# A nanobody against a Flavobacteriaceae TPM domain-containing protein

Target: MKTDKIILGFLLLFLVSLENFSQNDSIKKQIIEIINFKNKNFPFPIGYVNDYEQIFTKEQNEKLEKLISDYEKSTTNEIAIVTISSIEPYDNINDFATDLSNDWGVGKSKKDNGLVIIISKNLRLIRISTGNNTEKILTDEICKKIIDNTMIPEFRKGEFYTGIKKGLNKLISKWK

Starting nanobody (both chains are numbered sequentially): EVQLVESGGGLVQAGGSLRLSCVASGINLQFAEIAWYRQPPGNERDWVATIFDDDIEYADSVKGRFTVSRDNAKNTLYLQMNSLEPEDTATYYCWDDANEIWGQGTLVTVSS

All structures here are modelled, and every effect on binding is a computational judgement, not a measurement.

## CDR1 and its neighbouring loops

The first variant pairs Phe31Leu in CDR1 with Ala98Leu in CDR3. In the starting nanobody, which serves as the reference, Phe31 rests on the target's Leu67, Asp70, Tyr71, Ser74 and Ile172, and Ala98 on its Asn169 and Lys170. Should both swaps be adopted, the target is predicted to be held far more weakly. No reliable binding position emerges. The lost ring, crowding at position 98, or both could be responsible.

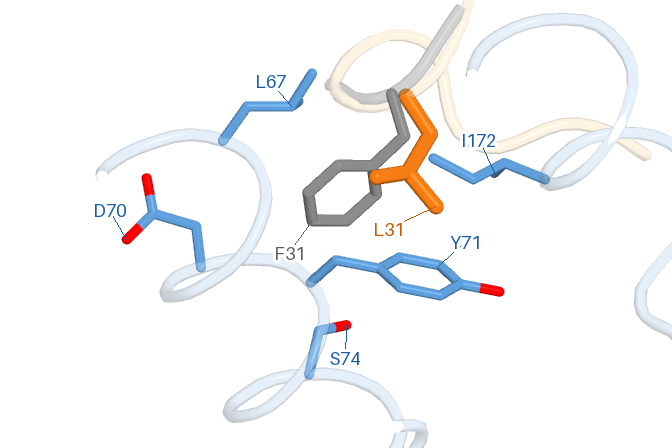
Phe31Leu overlaid on the reference pose, with the old side chain gray, the new one orange, and target residues including Leu67, Tyr71 and Ile172 blue. These views use one predicted model apiece and draw its polar contacts as dashes; the description keeps to bonds found in a majority of the models.

Glu33Asp shortens a CDR1 residue that forms a salt bridge with the target's Lys166 and meets Asn169 through packing and a backbone hydrogen bond. In this binder, the swap has essentially no effect on predicted binding, and the reference stays. Asp33 keeps both Asn169 contacts but loses the salt bridge. Gains elsewhere, such as a backbone hydrogen bond from Ala98 to the target's Lys170, may compensate.

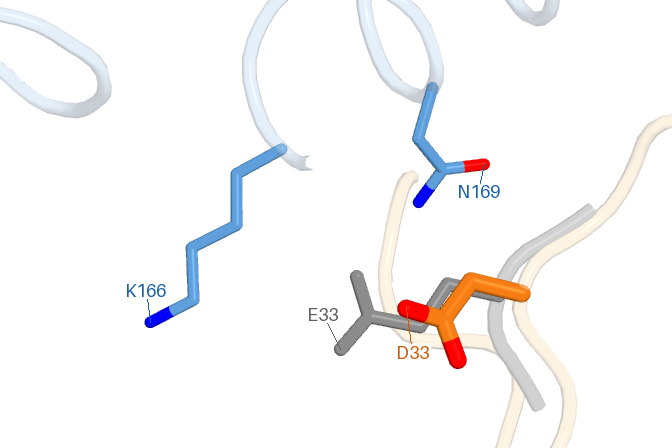
Glu33Asp beside the target's Lys166 and Asn169.

Gln30His replaces a CDR1 residue that only grazes the target's Asp70. Grafting it onto the reference leaves the modelled grip about the same, so Gln30 remains. The histidine lies against Asp70 and hydrogen-bonds to it, but such a bond may do little more than replace one with water.

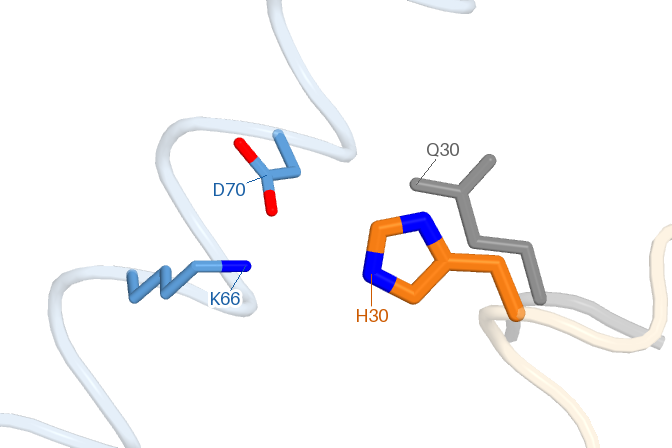
Gln30His with the target's Lys66 and Asp70.

Phe31Leu is next combined with Phe52Tyr. Phe31 covers the patch around the target's Tyr71, while Phe52 in CDR2 leans on its Lys165 and Asn169. If these swaps were made, binding would probably be severely compromised, and neither is kept. The model cannot place the binder with confidence, so the effect of the added hydroxyl cannot be separated from that of the leucine.

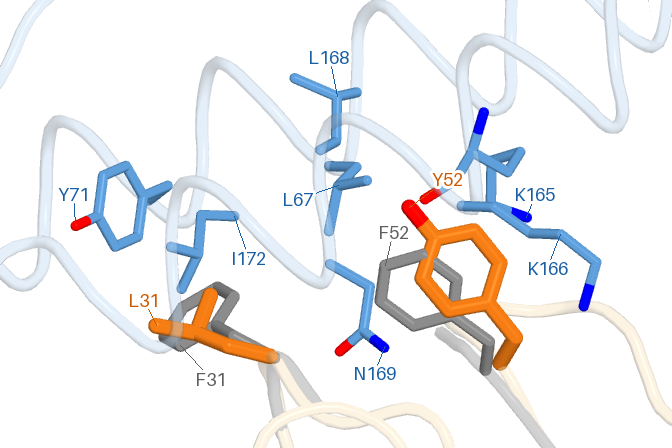
Phe31Leu and Phe52Tyr overlaid on the reference pose, near the target's Leu67, Tyr71, Lys165 and Asn169.

## Around Ser74 and Ser173

Asn99Thr alters the CDR3 residue that hydrogen-bonds to the target's Ser173. In this variant the predicted hold is weaker, so Asn99 stays. Threonine only brushes Ser173, and the binder's Asp53 loses its contact with the target's Leu67. The shorter, branched side chain probably cannot put its polar group where the amide sits.

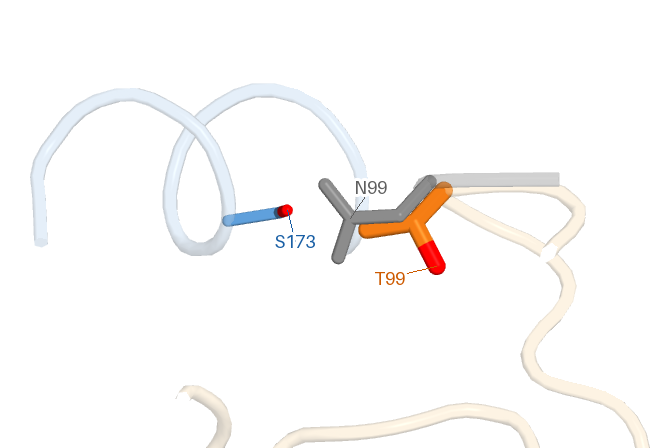
Asn99Thr beside the target's Ser173.

Asn28Thr and Ala32Ser change CDR1 residues that lightly touch the target's Ser74 and Asn169, respectively. The thing to know about this pair is that it strengthens the computed interaction, and it becomes the reference. Thr28 has no lasting target contact, and Ser32 still only skims Asn169. Elsewhere, Glu57 gains a salt bridge to the target's Lys165, and Phe52 picks up its Leu67 as Phe31 lets go, although Asp54 comes near the like-charged Asp70. The binder may be seated a little differently, but neither swap can be credited alone.

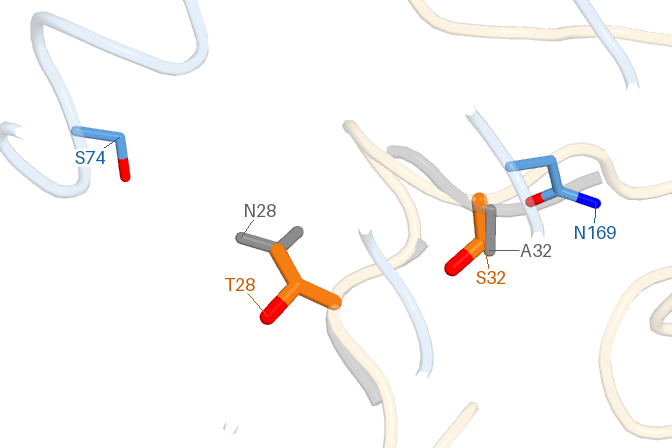
Ala32Ser and Asn28Thr with the target's Ser74 and Asn169.

Another variant joins Phe31Leu to Asp54Tyr. Phe31 now lies on the target's Asp70, Tyr71 and Ser74, while Asp54 in CDR2 packs and forms a salt bridge with Lys66, close to Asp70. Should the pair be adopted, the target is expected to be held much more weakly, so the reference stands. No dependable pose is found. Tyrosine would remove a repulsion but also a salt bridge, and its share of the loss is unknown.

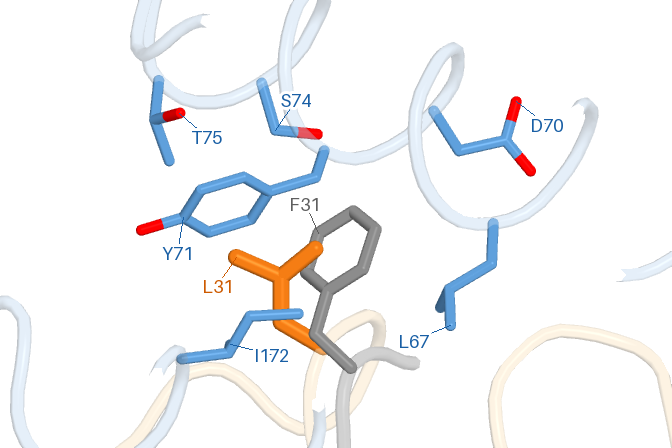
Phe31Leu among target residues including Asp70, Tyr71 and Ser74.

Leu29Val trims a CDR1 residue with no stable contact to the target. When introduced, it improves predicted binding and joins the reference. Valine makes no steady contact either, though the binder's Asp55 gains packing against the target's Tyr161. An effect on loop shape is possible, but the contacts do not really explain the gain.

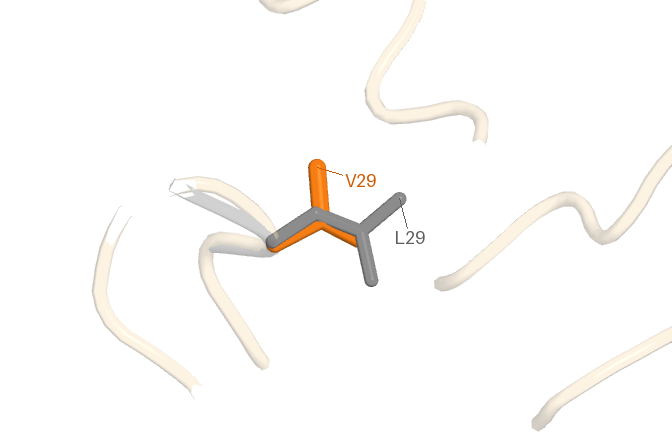
Leu29Val, with no target residue close enough to draw.

## CDR2 beside Leu67 and Lys165

Ile27Val and Phe52Trp come together. Ile27 in CDR1 makes no regular target contact, whereas Phe52 sits against the target's Leu67, Lys165 and Asn169. Grafting both onto the reference leaves the predicted grip roughly unchanged, and they are not carried forward. Val27 grazes the target's Ser173. Trp52 extends the packing to Lys63 and Leu64 and hydrogen-bonds to Asn169. However, the binder's Glu33 loses Asn169 and switches its salt bridge from Lys166 to Lys165, so gains and losses may cancel.

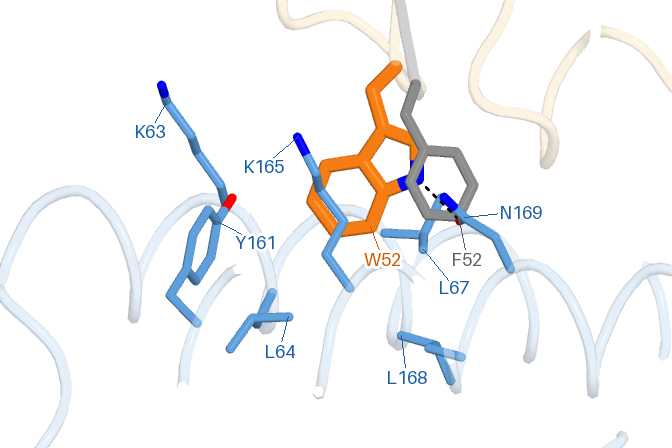
Phe52Trp among target residues including Lys63, Leu64, Leu67, Lys165 and Asn169.

Phe52Val changes that same ring, between the target's Leu67, Lys165 and Asn169, on its own. If it were made, binding would probably be badly compromised, so Phe52 is retained. The model finds no convincing placement for the binder. Valine is hydrophobic but likely too short to span these residues, as phenylalanine and tryptophan both do.

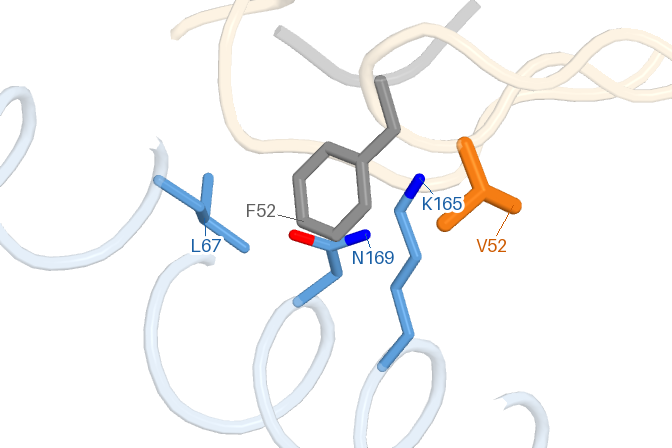
Phe52Val with the target's Leu67, Lys165 and Asn169.

## The helix from Lys166 to Ser173

Ser32Asn accompanies Asn99Leu. Ser32 just reaches the target's Asn169, and Asn99 supplies the hydrogen bond to its Ser173. In this variant the modelled hold is far weaker, and both swaps are dropped. Leu99 packs against Ser173 while Asn32 takes over the hydrogen bonding. Glu33 loses its salt bridge to the target's Lys166, and Asp54 its packing on Lys66. A bond to Ser173 from another loop seems no substitute, though either swap could be at fault.

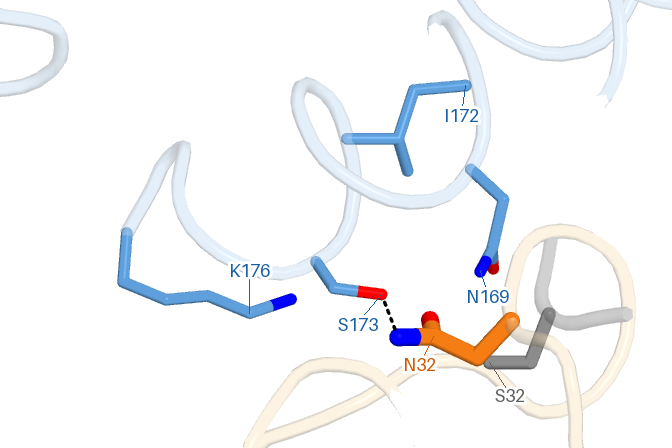
Ser32Asn near the target's Asn169, Ile172, Ser173 and Lys176.

Asn99Lys puts a long, charged side chain in place of the amide bonded to the target's Ser173. This swap greatly weakens the predicted interaction, and the reference is unchanged. Lys99 finds no steady partner and the binder shifts. Glu33 loses the target's Lys166 and Asn169, and new contacts, including a salt bridge from Asp53 to Lys165, apparently do not make up for it. Every replacement at 99 loses that residue's bond to Ser173, which suggests that it helps anchor the pose.

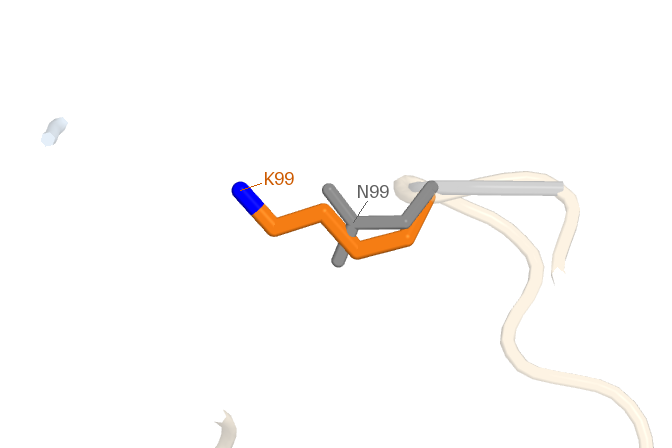
Asn99Lys with the old binder overlaid on the new pose, and no target residue near enough to draw.

Asp97Glu lengthens a CDR3 residue that forms a salt bridge with the target's Lys166 in the current reference. Should it be adopted, the target is predicted to be held more weakly, so Asp97 stays. Glu97 loses the bridge and merely brushes Asn169 and Lys170. Phe31 gains the target's Leu67 and Ile172, but Glu57 loses its bridge to Lys165 and Asp54 its packing on Lys66. The charge is the same, so the extra methylene probably misplaces it.

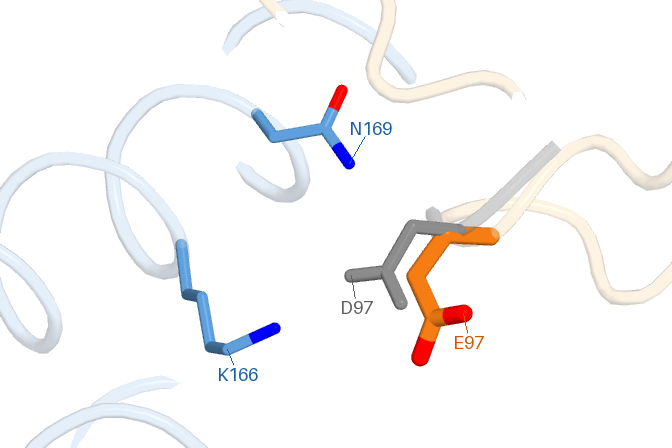
Asp97Glu beside the target's Lys166 and Asn169.

## CDR1 and the CDR2 turn

Ile34Val removes a methyl group from a CDR1 residue with no consistent target contact. When introduced, it has no clear effect on computed binding, and Ile34 is kept. Valine also stays clear of the target, and the two branched side chains probably support the loop similarly.

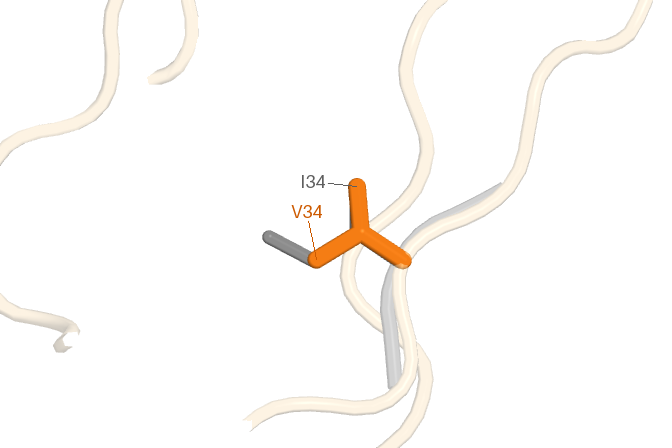
Ile34Val, with no target residue within drawing range.

Asp53Gly removes a CDR2 side chain that lies on the target's Leu67, near its Asp70. Grafting it onto the reference improves the predicted grip, and this variant takes over as the reference. Gly53 hardly touches Leu67, while the neighbouring Phe52 gains the target's Leu168. Removing a carboxylate from beside a like charge and a hydrophobic residue is the likely benefit, and glycine may also let the ring settle deeper.

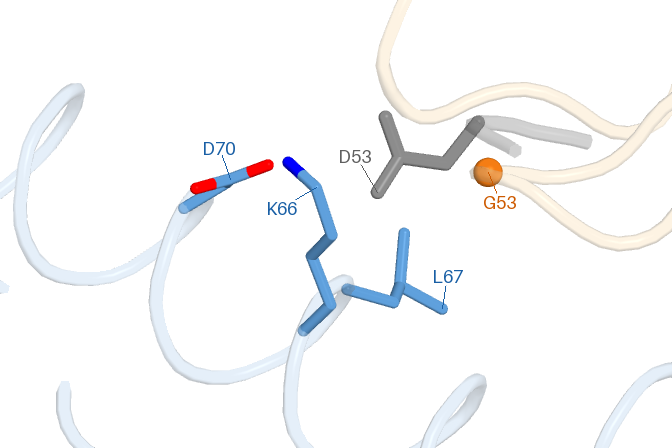
Asp53Gly with the target's Lys66, Leu67 and Asp70.

Phe31Leu is now made alone, replacing the ring that rests on the target's Asp70, Tyr71 and Ser74. If it were adopted, binding would probably be heavily compromised, so Phe31 remains. Leucine keeps Asp70 and Tyr71 but misses Ser74, and Phe52 loses the target's Leu168, although Gln30 gains a hydrogen bond to Asp70. The broad, flat ring seems necessary to cover this patch. This swap could account for the losses in the earlier pairs containing it, leaving its partners there unjudged.

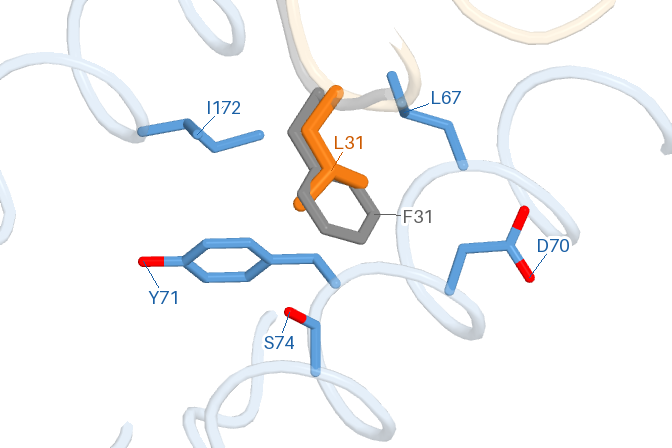
Phe31Leu among the target's Leu67, Asp70, Tyr71, Ser74 and Ile172.

## What this target wants

The best design carries Asn28Thr, Leu29Val, Ala32Ser and Asp53Gly. It has a confidently modelled interface and is predicted to bind far better than the start.

Final nanobody: EVQLVESGGGLVQAGGSLRLSCVASGITVQFSEIAWYRQPPGNERDWVATIFGDDIEYADSVKGRFTVSRDNAKNTLYLQMNSLEPEDTATYYCWDDANEIWGQGTLVTVSS

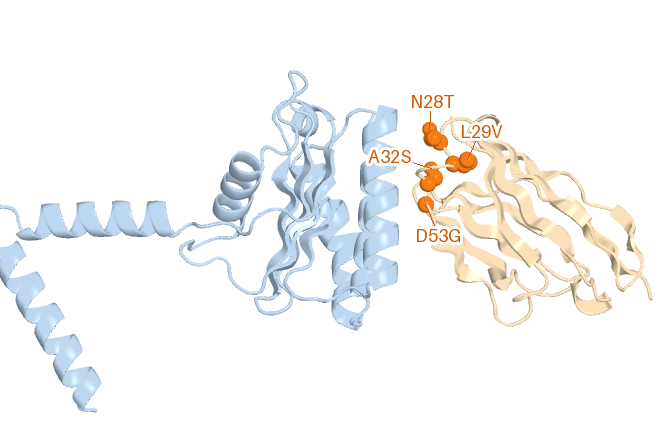
The final complex, with the target pale blue, the binder pale orange and the side chains that differ from the start as orange spheres.

The predictions favor two aromatic anchors against the target's helices. The binder's Phe31 covers Asp70, Tyr71 and Ser74, and its Phe52 fits among Leu67, Lys165, Leu168 and Asn169. Tryptophan at 52 appears tolerated, at least alongside Ile27Val.

They also favor acidic residues facing the target's lysines: Asp55 at Lys63 and Lys165, with a hydrogen bond to Tyr161, Glu57 at Lys165, and Glu33 and Asp97 at Lys166. Length matters at 97, while 33 accepts either acid. Asn99 is the preferred partner for the target's Ser173, with Ala98 lying against Asn169 and making a backbone hydrogen bond to Lys170.

At the margins, the predictions favor glycine at 53, valine at 29, and Thr28 together with Ser32, although none makes much contact itself. They argue against smaller aliphatic side chains at 31 or 52, an acid at 53 beside the target's Asp70, and giving up the amide at 99.